User: The target is the flagellar secretion chaperone FliS from Halanaerobium.

Target sequence: MQARSADQYKQMQIKTASPGKLLLMLYQGGLKFMKLAKKNIKAGKIEESHKNIIKAQNIILELQGTLDKKQGGEIAIQLENLYDYIYRELLQANLNKNTKHLDNVIPLVEELFLTYKEIIVNKGSKDTKKVKAEV

Starting minibinder: ESPDEVEPLPGESPEARAARRIVRKIKRGLREDAAAIGGTSPEARRKARYERYLIGAGNPRASERMRRAVIRDVLLDQ

Predicted complex (target, then binder):
Amino acid sequence: MQARSADQYKQMQIKTASPGKLLLMLYQGGLKFMKLAKKNIKAGKIEESHKNIIKAQNIILELQGTLDKKQGGEIAIQLENLYDYIYRELLQANLNKNTKHLDNVIPLVEELFLTYKEIIVNKGSKDTKKVKAEV
Amino acid sequence: ESPDEVEPLPGESPEARAARRIVRKIKRGLREDAAAIGGTSPEARRKARYERYLIGAGNPRASERMRRAVIRDVLLDQ
């Protein structure tokens, strides 16, 4: 076989993902690379930490570059400011090889991911059913 | 003061604290806008379409293509 089955499955998931799913996949990918970079720095794996920080930064740039500040108003402006802060902290983590900068940003991205996931799973107000806060 | 206020963490820089405040403000705004999507007025429907764009549910096909490309690069890079 020219390609692995797992790679073909992931390609199809990407091709068919809804816009909301794409956003969640970007957040999950960013978190993955930030957490790997933290692990790499703790293990002294400097080249791997660099590669993973660059991948996380590319995801942050994509998120920031697709904001429409005119249509999004204050939320889009605040997201732009936050993504700029996250990008700069990632740069400092890479330059200083200091996990403190990753500790500053990982929880922020996790909170946003969970909030977007809540909203996207609910797909605009489900009928009259209760929202399950524990999930 | 406001619902976005956060308690300082030990050793936290002012910039890190400000970022946590920004996250709280964004979360509140997204939840408030998501709750408003149930309206049927033309204004509510325009807002819902734009907010879906912010979360990636809208339809500028160029944005989707770029996002798929970035995801392919990071997910398939073993």

All structures and outcomes here are computed predictions, untested by experiment.

Could you help me understand how G29S affects recognition of the target? The binder's G29, in helix 1, only grazes target I75.

Expert: Predicted recognition is essentially the same. Serine rests against I75, but the added contact is probably too small to matter. The starting design remains the template, the best design so far.

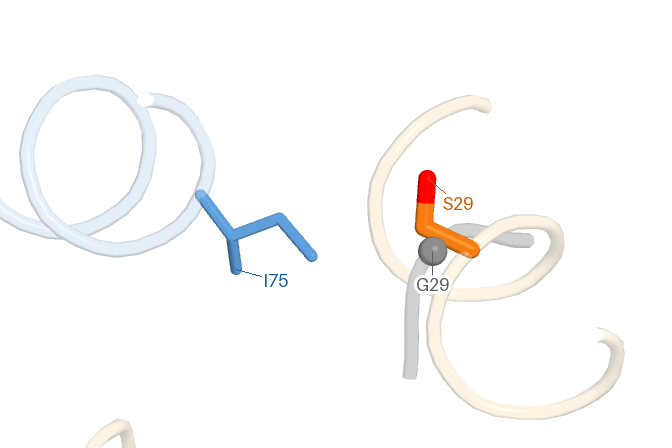
G29S beside target I75, with the old side chain gray, the new one orange and target residues blue. The close-ups each come from a single predicted structure, whose polar contacts are dashed; the description keeps to bonds found in a majority of the models.

User: Does the binder bind better with Y50I? Its Y50, in helix 2, lies against target Q71 and G72.

Expert: No, predicted binding is about the same. Isoleucine makes no lasting contact, which suggests that the tyrosine contributes little.

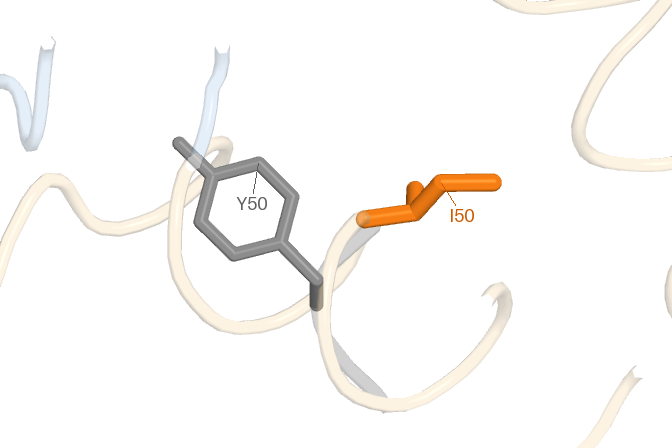
Y50I, with the old binder overlaid on the new pose.

User: Up, down or flat: how does E64V affect binding? In binder helix 3, E64 touches target P19 and L22.

Expert: Flat, as modelled. Valine keeps L22 and loses P19, so neither that contact nor the charge seems essential.

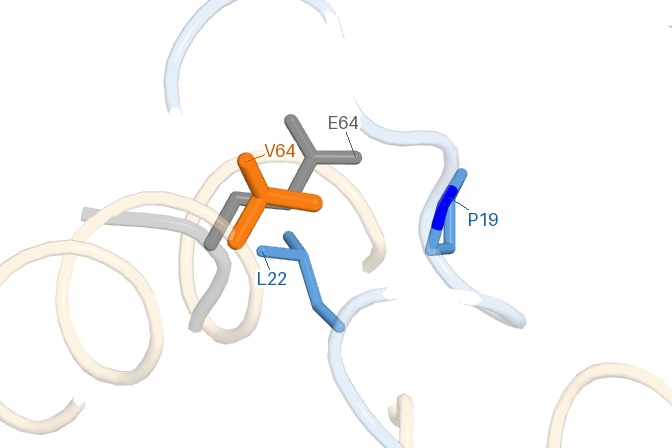
E64V with target P19 and L22.

User: What does R31L do to recognition? R31, in binder helix 1, forms a salt bridge with target E118.

Expert: Computed recognition hardly changes. Leucine meets target T115 and I119, while binder K27 settles against target E111. The added packing may offset the lost bridge.

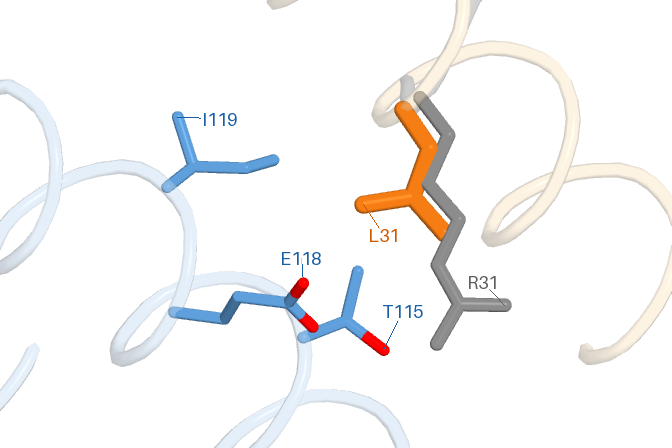
R31L with target T115, E118 and I119.

User: Is binding better with Y50R, which replaces the tyrosine lying on target Q71 and G72?

Expert: Yes, it is predicted to be far better, and this mutant becomes the template. Arginine itself touches only G72, but binder Y53 gains target D68 and Q71, and binder L54 gains G72. Binder R68 loses its packing against target K15. Since isoleucine brings no such benefit, removing the ring is not enough. The flexible, positive arginine may help helix 2 settle near the acidic D68.

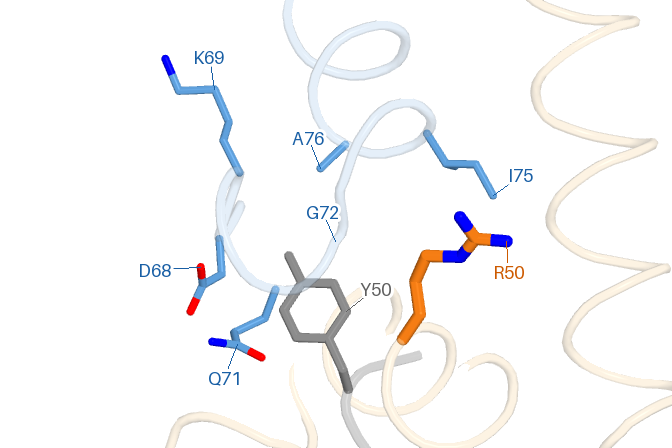
Y50R with target D68, K69, Q71, G72, I75 and A76.

User: Up, down or flat for L54Y? In binder helix 2, L54 touches target G72, I75 and A76, and its backbone hydrogen-bonds to target Y116.

Expert: Down, by prediction, so the template keeps leucine. Tyrosine retains G72 and I75 but loses A76 and the hydrogen bond, although binder R31 picks up target T115. The ring is probably too bulky to sit as leucine does.

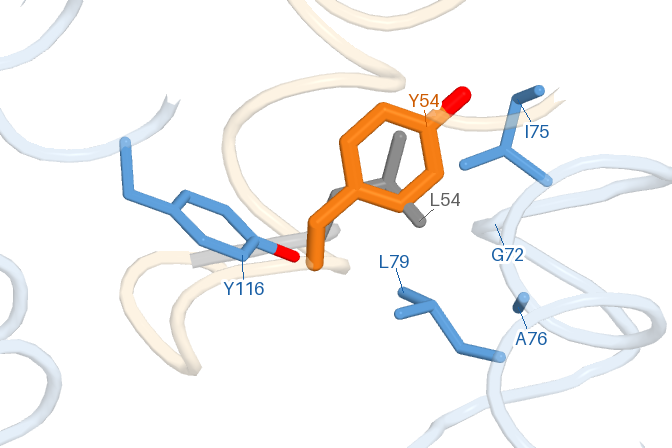
L54Y with target G72, I75, A76, L79 and Y116.

User: How does I71Y affect recognition? In the template, I71 of helix 3 touches only target I14.

Expert: Predicted recognition improves, and the substitution joins the template. Tyrosine keeps I14 and adds target Q11, while binder L75 reaches target M25. A larger ring with a polar tip plausibly suits this mix of polar and nonpolar neighbours.

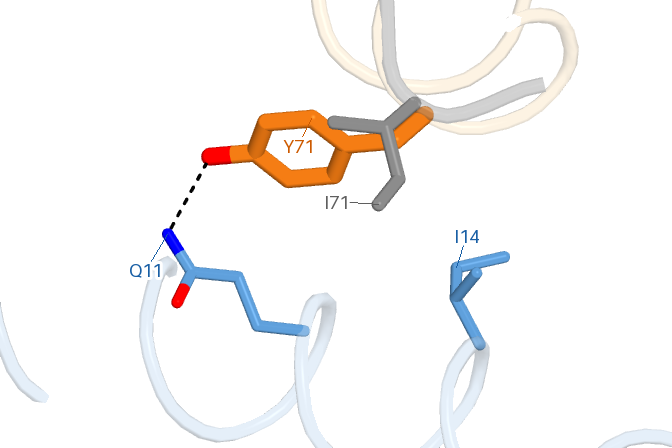
I71Y with target Q11 and I14.

User: Does E51L improve binding? E51, in binder helix 2, just brushes target I119.

Expert: Yes, modelled binding is better, and this mutant is the new template. Leucine packs against I119, probably a better partner for that hydrophobic side chain than a charged glutamate.

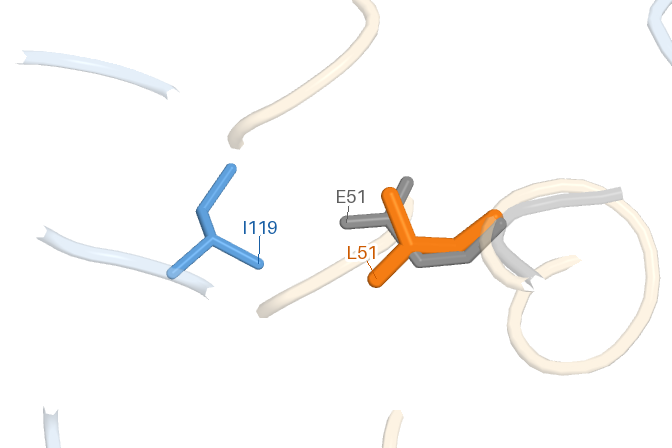
E51L with target I119.

User: Is L30V up, down or flat? L30, in binder helix 1, rests on target T115 and Y116.

Expert: Flat, in the predictions. Valine touches Y116 and target I119, while binder L51 loses I119 and binder L54 loses its backbone hydrogen bond. The rearranged packing may roughly compensate.

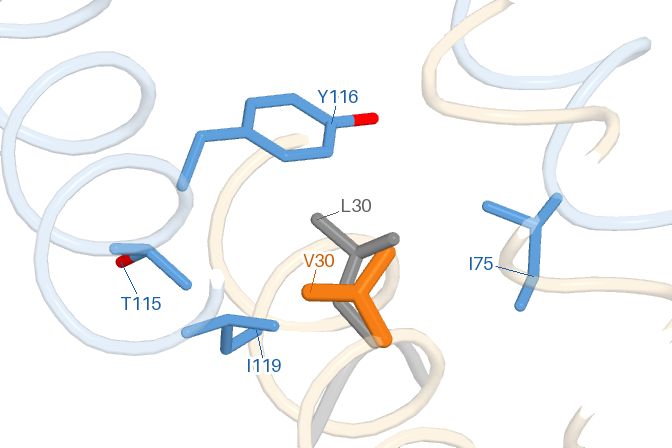
L30V with target I75, T115, Y116 and I119.

User: I wonder how R72K affects recognition. In the template, R72 of helix 3 makes a salt bridge with target E62.

Expert: Recognition is expected to stay much the same. Lysine finds no stable partner, so this bridge appears dispensable, perhaps because binder R65 also pairs with E62.

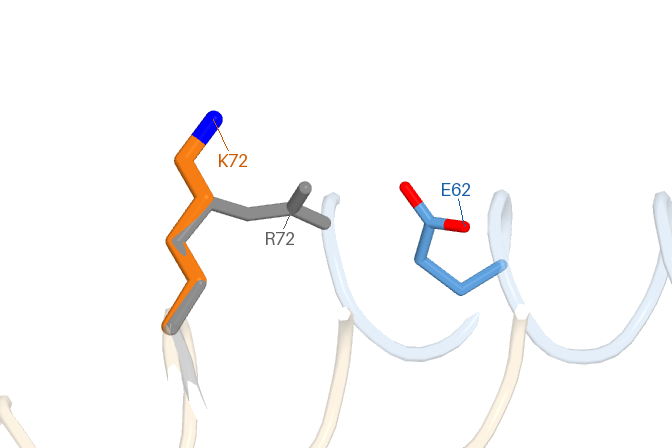
R72K with target E62.

User: Does the binder do better with R52F? Its R52, in helix 2, has no consistent contact with the target.

Expert: No, computed binding is about the same. Phenylalanine does not engage the target either, which likely explains the result. Binder L54 loses its backbone hydrogen bond, again without evident cost.

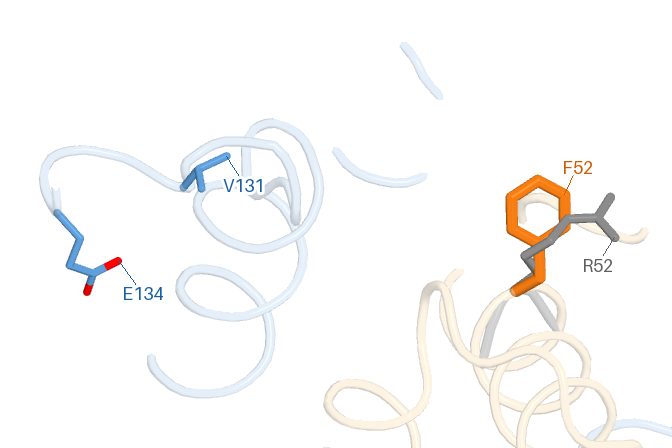
R52F with target V131 and E134.

User: Up, down or flat with Y53H? Y53, in binder helix 2, leans on target D68 and Q71.

Expert: The prediction is flat. Histidine keeps Q71 and gives up D68, so a smaller ring seems sufficient.

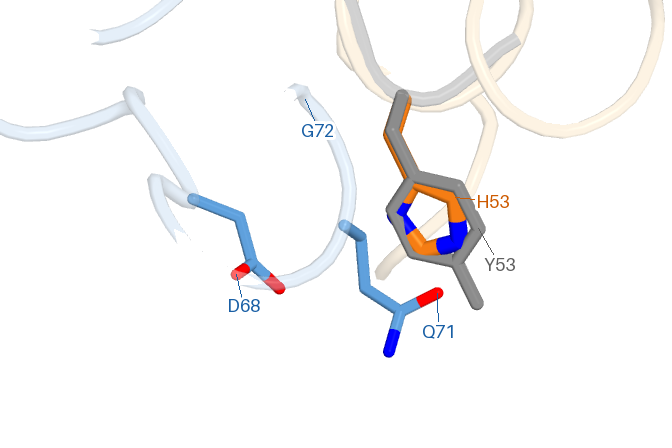
Y53H with target D68, Q71 and G72.

User: What happens to recognition with E15P? In binder helix 1, E15 touches target Y85 and forms a salt bridge with R88, but sits near the target's like-charged E89.

Expert: Modelled recognition is essentially unchanged. Proline keeps only Y85, and losing an attraction together with a repulsion may even out.

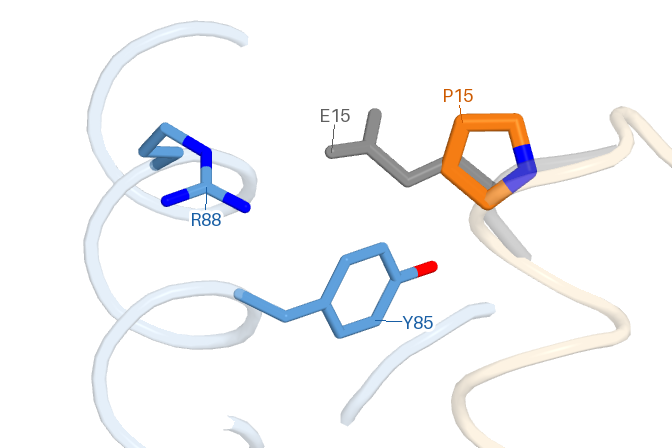
E15P with target Y85 and R88.

User: Is binding better with L51I? The template's L51 lies against target I119.

Expert: No, it is predicted to be similar. Isoleucine scarcely reaches I119, hinting that the earlier gain owes something to removing glutamate as well as to packing.

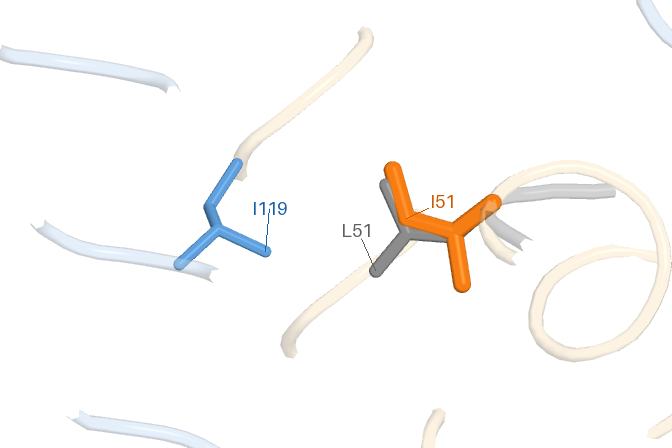
L51I with target I119.

User: Up, down or flat for R67D? In binder helix 3, R67 hydrogen-bonds to the backbone of target I14 and A17 and lies against target I14 and L22.

Expert: Down, as computed, so arginine stays. Aspartate holds no stable contact, probably because it is short and cannot donate those hydrogen bonds. Nearby contacts shift too: binder A62, S63 and R65 lose packing against target T66, P19 and E62, respectively. Binder R68 gains a salt bridge with E62 and binder V70 meets target I59, apparently without making up the loss.

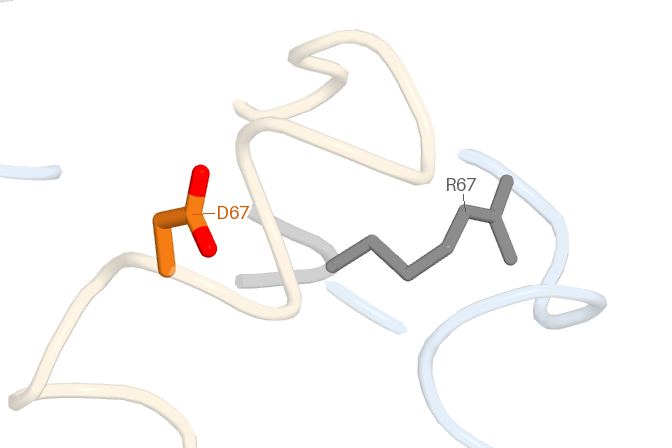
R67D, with the old binder overlaid on the new pose.

User: Can you explain the effect of G38R on recognition? G38 sits in a binder loop without a lasting target contact.

Expert: Predicted recognition looks the same. Arginine also finds no regular partner, so it presumably adds little to the interface.

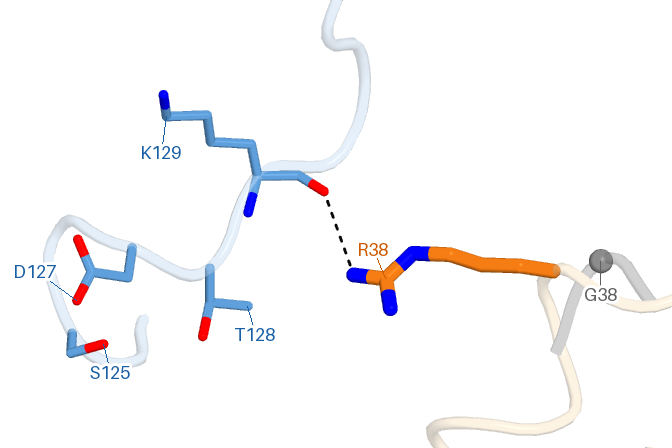
G38R with target S125, D127, T128 and K129.

User: Does V23A give better binding? V23, in binder helix 1, nestles among target L82, L108, E111 and L112.

Expert: No, modelled binding is about the same. Alanine only skims L82 and L108. Elsewhere, binder R52 gains target E134, and binder Y71 loses a hydrogen bond to target D7. These contacts do not readily explain why the lost packing is tolerated.

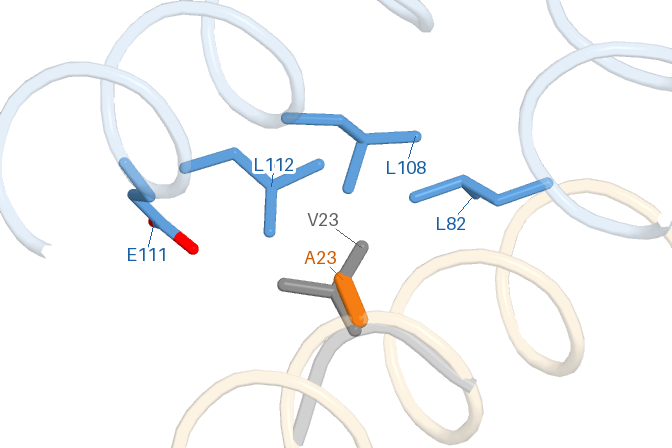
V23A with target L82, L108, E111 and L112.

User: Which design is best overall?

Expert: The template carrying Y50R+E51L+I71Y, which is predicted to bind far better than the starting design, with a confidently modelled interface.

Its sequence is: ESPDEVEPLPGESPEARAARRIVRKIKRGLREDAAAIGGTSPEARRKARRLRYLIGAGNPRASERMRRAVYRDVLLDQ

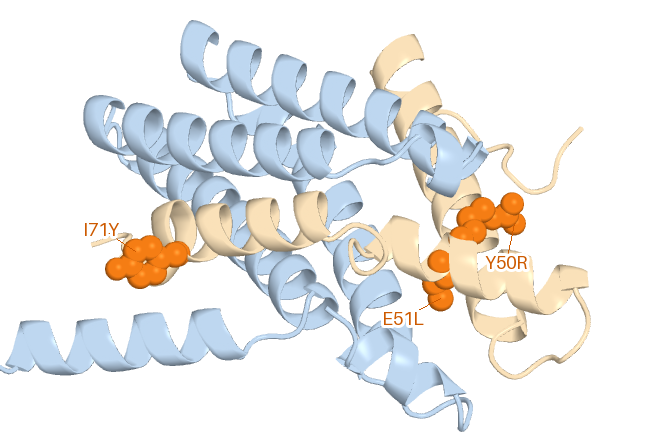
The whole final complex, with the target pale blue, the binder pale orange and the Y50R+E51L+I71Y side chains as orange spheres.

User: What does this target want from a binder?

Expert: The predictions favor hydrophobic packing from all three binder helices, supported by a few polar contacts. In helix 2, arginine at 50 gives the largest gain, apparently by bringing its neighbours onto the target. Position 51, beside target I119, does better with leucine or isoleucine than with glutamate, and leucine at 54 fits against target G72, I75 and A76.

In helix 3, they favor arginine at 67 to hydrogen-bond with the target backbone, and tyrosine at 71 to cover target I14 while hydrogen-bonding to target D7 and Q11. Binder M66 and V70 cover target L22 and L26, and in helix 1, binder I26 sits among target I75, L79, L82 and L112, though no mutant tests these three positions.

The substitutions at binder positions 15, 23, 29, 30, 31, 38, 52, 53, 64 and 72 each make little predicted difference, even where a salt bridge is lost. What the predictions advise against is a bulky tyrosine at 54 or a short, acidic aspartate at 67.